# Fitting a minibinder to a strand and its neighbouring helix

How does a small protein hold on to a surface made of strand, helix and loop? A strand offers backbone hydrogen bonds, but only to a partner in register. Nonpolar side chains need cover from water, while polar ones need compensation for any water they lose.

That is the problem posed by our target, a bacterial luciferase-like domain-containing protein, and we approach it with a 70-residue minibinder. Every structure and binding outcome here is a computer prediction, with nothing measured at the bench.

Here is the target: MKFGTFLLLQSPSARSSEEVFDRGTELTQAADELGFHSVWAAEHHFSTYGYLSRPLMYAQHLASKTERIRVGTAVIVVPLHHPLIIAEEIATADLLSGGRLDVGLGRGYQRYEFERLGQDLGESRGRWEEAVDIMLLAFSGNPFSYDGKYYQIPETSVFPQPKQNPHPPIWVVGQS

And here is the starting binder: NLVERDLLRDEEGNVLADIEVEYDTETGEFTVRMVVIDLREDGAPIDFLKVLRMVEEKFVEIAMRILENR

Here is the predicted structure of the unmutated complex.
């Protein structure tokens, strides 16, 4: 039996930024105490409807405040970031959490987020497809290069590698 | 799989959580997914342990319905 909870990190007008994150931490600690399986956080930008912009940072914070509960992203908006940096952050959080990380990856759809981060929403599918391929190559532990439409990566190895083998459980949300 | 959704409410009728229960008919496993509603603007703190224990009790109720109807 698995109990998973989604963290609704919203800022009602009466709450400070610190309070929003503290209450998400308190909920997660309560879930951990009761033996719930997992907690999940989404990526949002430039809005108080979703206060968390760096879900991997928060997931690692939650892991450090708990003992057994799994921490996850639902989802990282992959095209908004460089795939090598995402891979590095995933591996680091997986190591620091002791292998309690689950990773949800998504394409995203919020035009204002793409626009403000200098990305073209019209390219999100192509960037998504290439970025996922690059992250999987990065987790192989072997040197690789990549020559795609959106990303060109000279031969490199990526460090650190995740604790979980071959990587944290990855869930992808694609659009046809 | 069999899926059932319900809302957890307090005695005043306020929604505390949105709950989804999934039963895997091949493995016999239950999965509970929830969103805890922490949007009270009146300043009253939410007792998360109490809410999560209420979720566990609500899960038993929903699971009994699923098993009776499978």
């Amino acid at each position: 039996m698995k109990f998973g909870t989604f963290l609704l990190l919203q800022s009602p007008s009466a709450r400070s930024s610190e309070e929003v994150f503290d209450r998400g931490t308190e909920l997660t600690q309560a879930a951990d105490e009761l033996g719930f399986h997992s907690v999940w956080a989404a990526e949002h930008h430039f809005s108080t409807y979703g206060y968390l912009s760096r879900p991997l940072m928060y997931a690692q914070h939650l892991a450090s405040k708990t003992e057994r509960i799994r921490v996850g992203t639902a989802v990282i908006v992959v095209p908004l970031h460089h795939p090598l940096i995402i891979a590095e952050e995933i591996a680091t959080a997986d190591l620091l959490s002791g292998g309690r990380l689950d990773v949800g990856l998504g394409r995203g759809y919020q035009r204002y987020e793409f626009e403000r981060l200098g990305q073209d929403l019209g390219e999100s599918r192509g960037r998504w497809e290439e970025a996922v391929d690059i992250m999987l190559l990065a987790f192989s532990g072997n040197p690789f290069s990549y020559d795609g439409k959106y990303y060109q990566i000279p031969e490199t190895s990526v460090f650190p590698q995740p604790k979980q083998n071959p990587h944290p459980p990855i869930w992808v949300v694609g659009q046809s | 799989n069999l899926v059932e959704r319900d809302l957890l409410r307090d005695e005043e009728g306020n929604v505390l959580a949105d709950i989804e229960v999934e039963y895997d008919t091949e493995t016999g496993e239950f999965t509970v997914r929830m969103v805890v509603i922490d949007l009270r603007e009146d300043g009253a703190p939410i007792d998360f342990l109490k809410v999560l224990r209420m979720v566990e009790e609500k899960f038993v109720e929903i699971a009994m319905r699923i098993l009776e109807n499978r």

Each variant is built on the running best and compared with it. All mutations are in the binder.

## 1. V36T and V51I

We begin with V36T and V51I together. The binder's Val36, on its third strand, rests against target Leu27, while Val51, in the binder's helix, has no steady partner across the interface.

Predicted affinity goes down sharply, and no bound arrangement can be modelled with confidence. Threonine may be placing a hydroxyl against a nonpolar surface, but we cannot separate the two mutations.

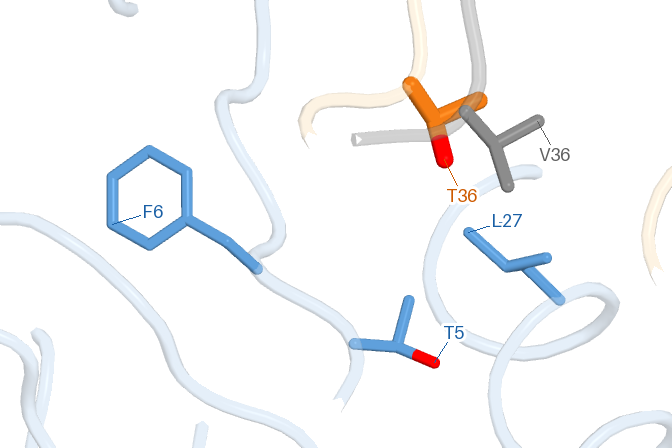
V36T is shown with the old side chain in gray, the new one in orange, and target Thr5, Phe6 and Leu27 in blue. In every panel, a dashed line is a polar contact in that particular model; the text follows the consensus of the predictions, so the two can differ.

## 2. V36W

V36W exchanges that same valine, the one touching target Leu27, for tryptophan.

The computed strength of binding shrinks drastically, leaving no trustworthy structure to inspect. Tryptophan is largely nonpolar, so the likely trouble is fitting its bulk into a space that suits valine.

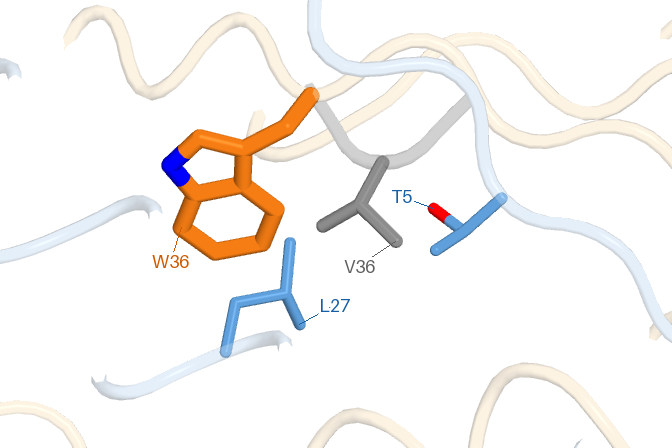
V36W appears beside target Thr5 and Leu27.

## 3. V36F

V36F offers target Leu27 a single aromatic ring in place of the valine.

This variant, too, is predicted to bind far more weakly, and its placement is uncertain. Being hydrophobic is apparently insufficient here. Valine's compact, branched shape, which also favors strands, probably matters.

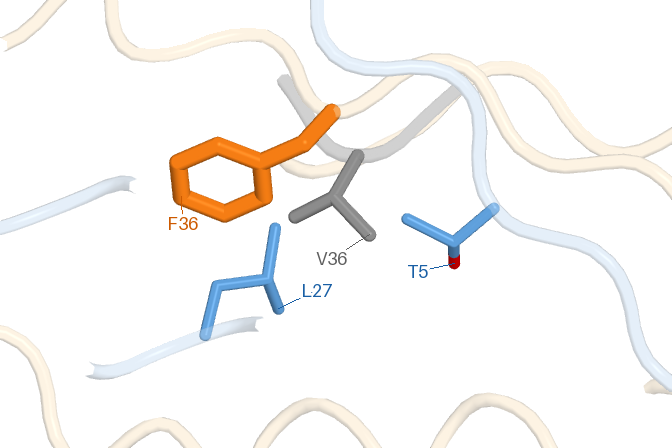
V36F is drawn with target Thr5 and Leu27.

## 4. M34Q and E41L

Now we pair M34Q with E41L. Met34, on the binder's third strand, lies against target Phe3, Thr5 and Phe36, and its backbone hydrogen-bonds to those of Gly4 and Phe6. Glu41, in a binder loop, makes no lasting contact.

Modelled binding is greatly weakened relative to the running best, and no reliable complex emerges. An amide among aromatic rings could be costly to bury, although the loop mutation may contribute.

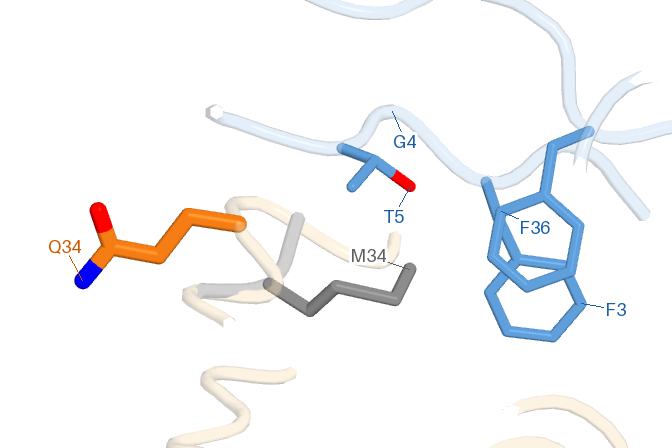
M34Q is shown among target Phe3, Gly4, Thr5 and Phe36.

## 5. F48D

F48D takes us to the binder's helix, where Phe48 leans on Arg23, Glu26 and Leu27 of the target's helix.

The predicted outcome is a large loss of engagement, with no dependable picture of the new contacts. Aspartate would bring a negative charge close to Glu26 and to nonpolar Leu27, which plausibly outweighs any attraction to Arg23.

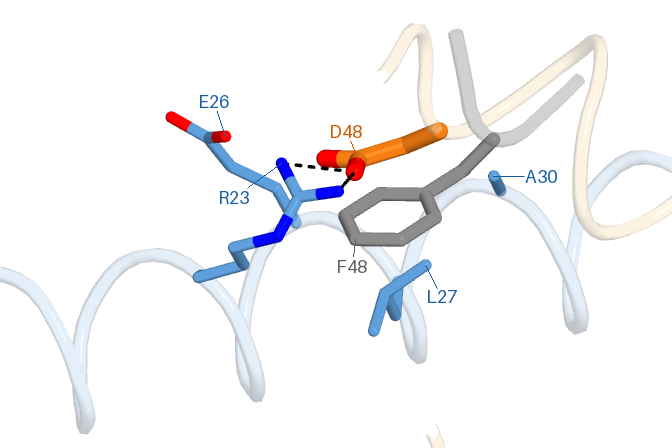
F48D appears with target Arg23, Glu26, Leu27 and Ala30.

## 6. M34F

Still working from the starting design, M34F replaces the methionine that meets target Phe3, Thr5 and Phe36.

Predicted affinity goes up, and this becomes the running best. The binder's Phe34 keeps those neighbours and the strand pairing, adds packing against target Gly4, and gains a backbone hydrogen bond to Thr5. A rigid ring probably fills this aromatic corner more completely than flexible methionine does.

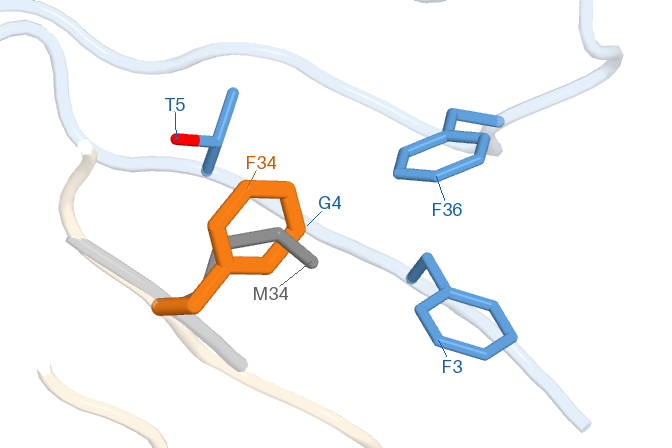
M34F is drawn among target Phe3, Gly4, Thr5 and Phe36.

## 7. E41Y

With Phe34 in place, we turn to E41Y. In the running best, the loop residue Glu41 just grazes target Ser13 and Ala14.

The expected strength of binding shrinks, so glutamate stays. Tyrosine finds no steady partner, and the binder's Leu39 loses its contact with target Leu8. That suggests the mutation disturbs how the surrounding loop sits.

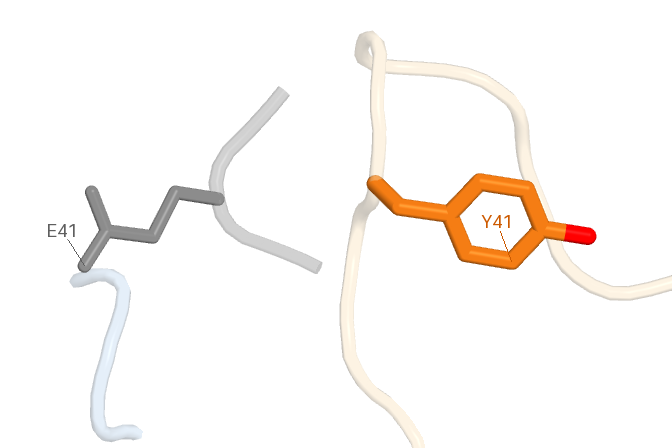
E41Y is shown with the old binder laid onto the new pose and no target residue near enough to draw.

## 8. V36S

V36S puts serine where the binder's Val36 meets target Leu27.

The prediction is a steep fall in affinity, without a credible bound structure. Serine is small and polar, so it likely leaves the leucine poorly covered. Taken with the aromatic variants, this points to a position that is particular about both size and polarity.

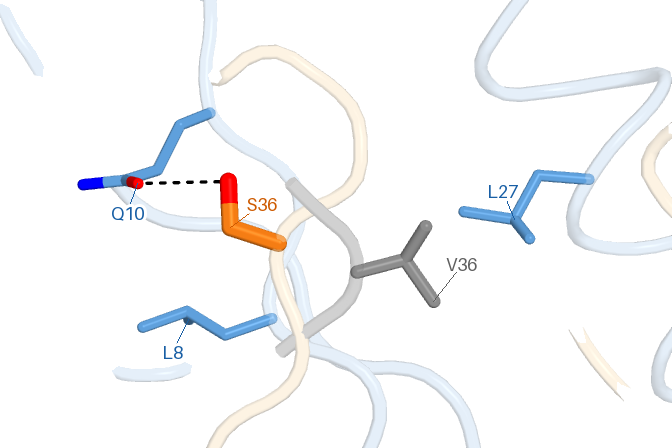
V36S appears with target Leu8, Gln10 and Leu27.

## 9. L39N and V60E

Next come L39N and V60E. The binder's loop residue Leu39 touches target Leu8 and Pro12, while its helical Val60 has no consistent target contact.

Computed binding improves relative to the running best, and both mutations are carried forward. Asn39 trades the nonpolar packing for a hydrogen bond to target Gln10, and Glu60 stays clear of the interface. The amide may suit this partly polar loop, or glutamate may suit the helix better than valine. We cannot assign the credit.

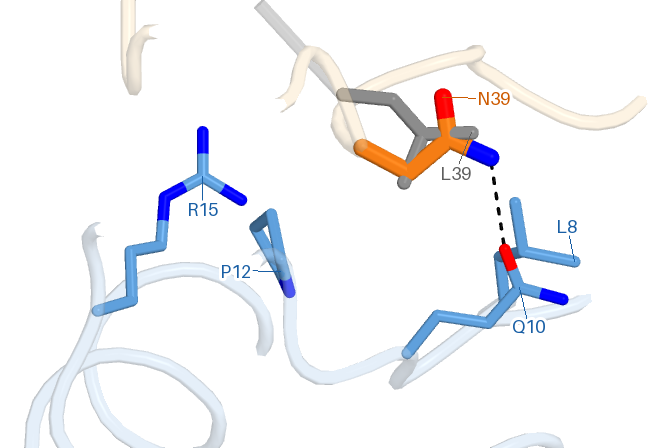
L39N is drawn with target Leu8, Gln10, Pro12 and Arg15.

## 10. N39D

N39D converts the new asparagine, the partner of target Gln10, into its charged counterpart.

The outcome for predicted engagement is essentially no change, and we keep Asn39. Aspartate only brushes target Gln10, Pro12 and Arg15. Since the hydrogen bond disappears at little apparent cost, we should be wary of using it to explain the previous gain.

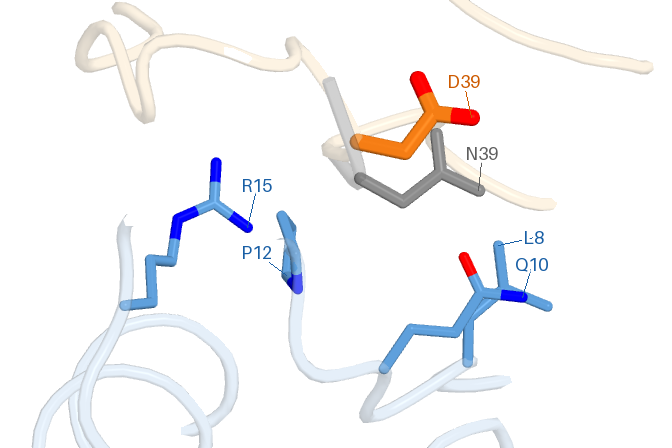
N39D is shown near target Leu8, Gln10, Pro12 and Arg15.

## 11. F48P

F48P puts proline in the binder's helix, replacing the ring that covers target Arg23, Glu26 and Leu27.

Predicted affinity stays about the same, so Phe48 remains. Proline still packs against Glu26 and Leu27, though no longer against Arg23. It is often tolerated near the start of a helix, and the contrast with aspartate suggests that nonpolar cover matters more here than aromaticity.

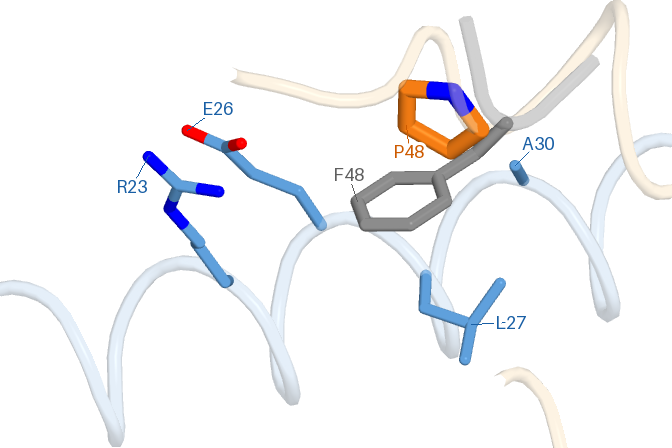
F48P appears beside target Arg23, Glu26, Leu27 and Ala30.

## 12. R33W

R33W brings us back to the binder's third strand, where Arg33 makes only glancing contact with target Gly4.

The modelled strength of binding grows, giving us a new running best. Trp33 lies against target Gly4, Phe6 and Trp40. Side chains alternate along a strand, so it works on the opposite face from the binder's Phe34. Glycine's lack of a side chain probably leaves room for the broad indole to settle beside the target's rings.

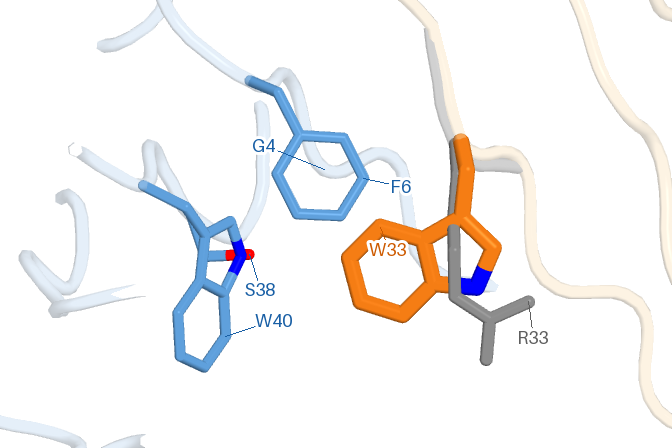
R33W is drawn with target Gly4, Phe6, Ser38 and Trp40.

## 13. V32Q and F59M

Now consider V32Q with F59M. The binder's Val32 pairs its backbone with target Lys2 and Gly4 and presses on Phe3. From the binder's helix, Phe59 reaches target Met1 and Phe3.

Predicted binding is much weaker than for the running best. Gln32 merely skims target Met1, Phe3 and Gly4, and Met59 holds no steady contact. The binder's Phe30 loses its backbone bond to Lys2, while its Phe34 and Val55 come away from Phe3. This end of the interface seems to peel open, and either mutation could be responsible.

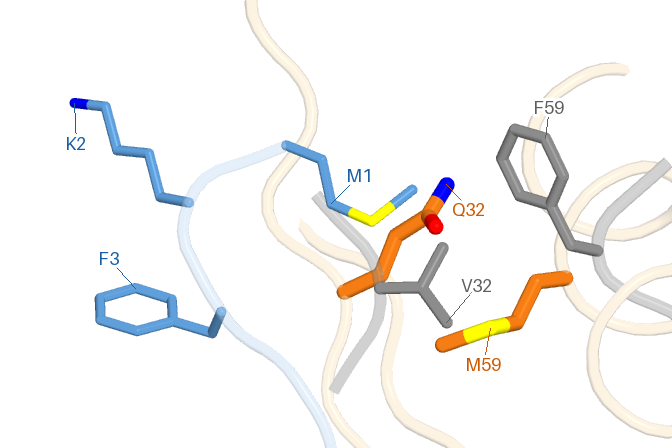
V32Q and F59M are shown with target Met1, Lys2 and Phe3.

## 14. L49Y

L49Y changes a leucine in the binder's helix that rests on target Ala30 and Leu34.

Computed affinity is about level, and leucine stays. Tyrosine keeps those contacts and adds packing and a hydrogen bond with target Glu33, but the backbone bond from binder Gly43 to target Arg23 is lost. The gain and loss may simply cancel.

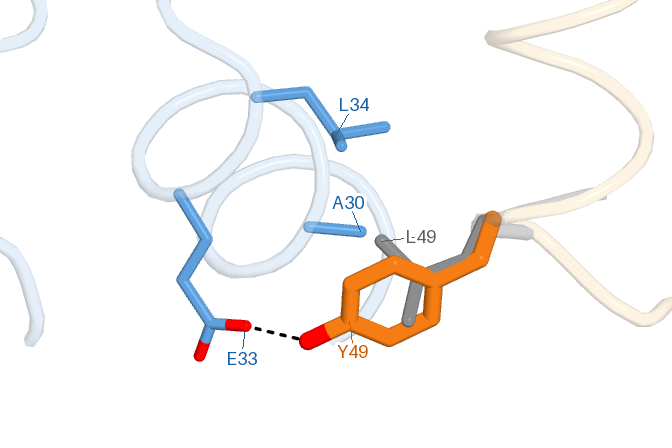
L49Y appears with target Ala30, Glu33 and Leu34.

## 15. V35I and A44K

Here we combine V35I and A44K. The binder's strand residue Val35 touches target Phe6 and Leu8, and its loop residue Ala44 makes a backbone hydrogen bond to target Arg23.

The expected outcome is no real change in engagement, so neither is kept. Ile35 and Lys44 reproduce the same contacts. That makes chemical sense, since isoleucine is branched and nonpolar like valine, and a backbone bond can survive a change of side chain.

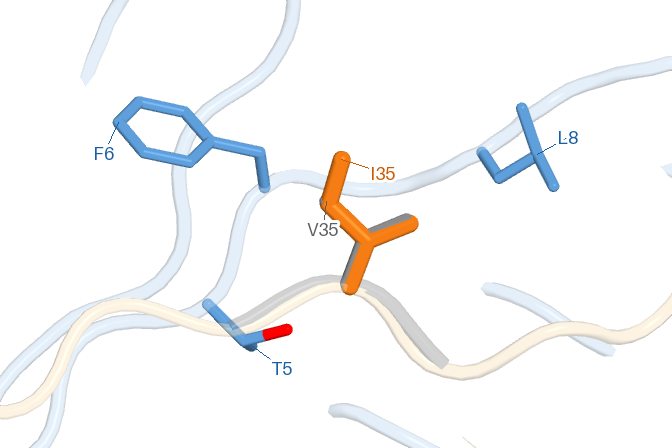
V35I is drawn beside target Thr5, Phe6 and Leu8.

## 16. V32E

V32E, on its own, replaces the valine that sits on target Phe3 and pairs with Lys2 and Gly4.

Predicted affinity goes down a long way. Glu32 contacts target Met1 and Phe3 and keeps the backbone bond to Gly4, but loses the one to Lys2. The binder's Val55 also leaves Phe3. A charge in this nonpolar cluster is probably expensive, which makes glutamine a plausible culprit in the earlier pair.

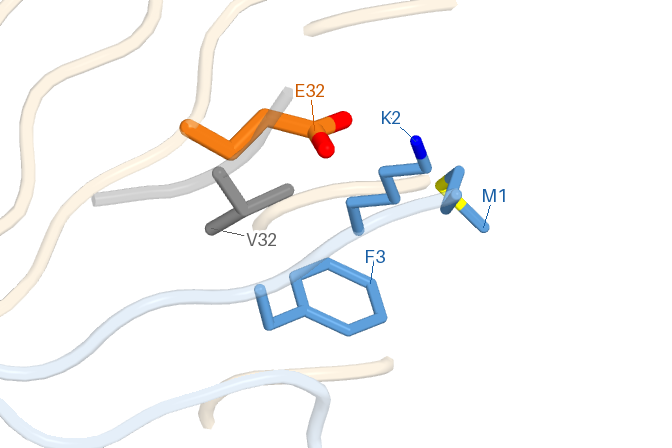
V32E is shown with target Met1, Lys2 and Phe3.

## 17. F59Q

F59Q swaps the helical phenylalanine that touches target Met1 and Phe3 for glutamine.

The modelled strength of binding persists at about the same level, and the running best stands. Gln59 reaches the same residues, although the backbone bond between binder Phe30 and target Lys2 is lost. Position 59 may lie near enough to the rim for glutamine to pack while its amide stays in water.

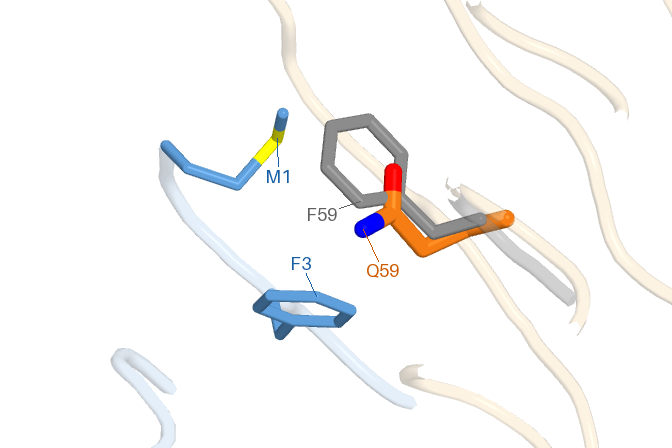
F59Q appears beside target Met1 and Phe3.

## What this target wants from a binder

The best design overall carries R33W, M34F, L39N and V60E. It is predicted to bind far better than the start, and its interface is modelled with confidence.

Its sequence is: NLVERDLLRDEEGNVLADIEVEYDTETGEFTVWFVVIDNREDGAPIDFLKVLRMVEEKFEEIAMRILENR

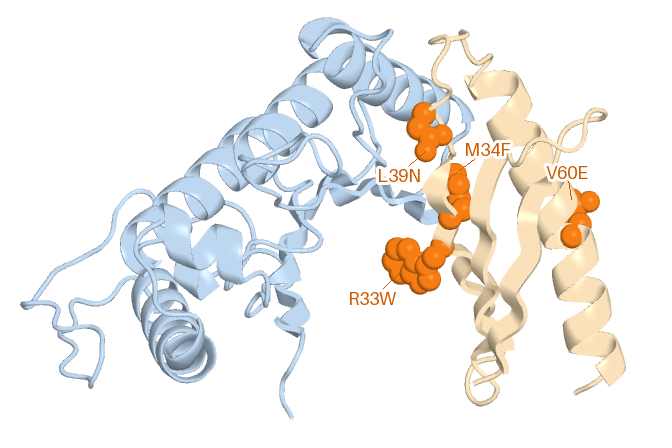
The whole final complex shows the target in pale blue, the binder in pale orange, and the side chains that differ from the start as orange spheres.

The predictions favor a binder strand whose backbone, at positions 30, 32 and 34, pairs with target Lys2, Gly4 and Phe6. Along it, they favor aromatic rings in the middle: tryptophan at 33 against target Gly4, Phe6 and Trp40, and phenylalanine at 34 against target Phe3 and Phe36. Compact valines suit 32 and 36, and either valine or isoleucine appears to serve at 35.

From the binder's helix, the models favor nonpolar cover for the target's helix, with phenylalanine or proline at 48 and leucine or tyrosine at 49. The binder's Leu52 also packs there, and its loop residue Asp38 forms salt bridges with target Arg15 and Arg23, but no variant tests either. Positions 39 and 59 tolerate polar side chains, with the gain from Asn39 seen only alongside Glu60. At 41, glutamate, which hydrogen-bonds to target Ser13 in the final model, is preferred to tyrosine.

What the predictions steer us away from is charge, and probably polarity generally, at binder position 32, an aromatic or small polar residue at 36, and aspartate at 48. They favor extra bulk where the target's aromatic surface has room for it, and a close, nonpolar fit on either side.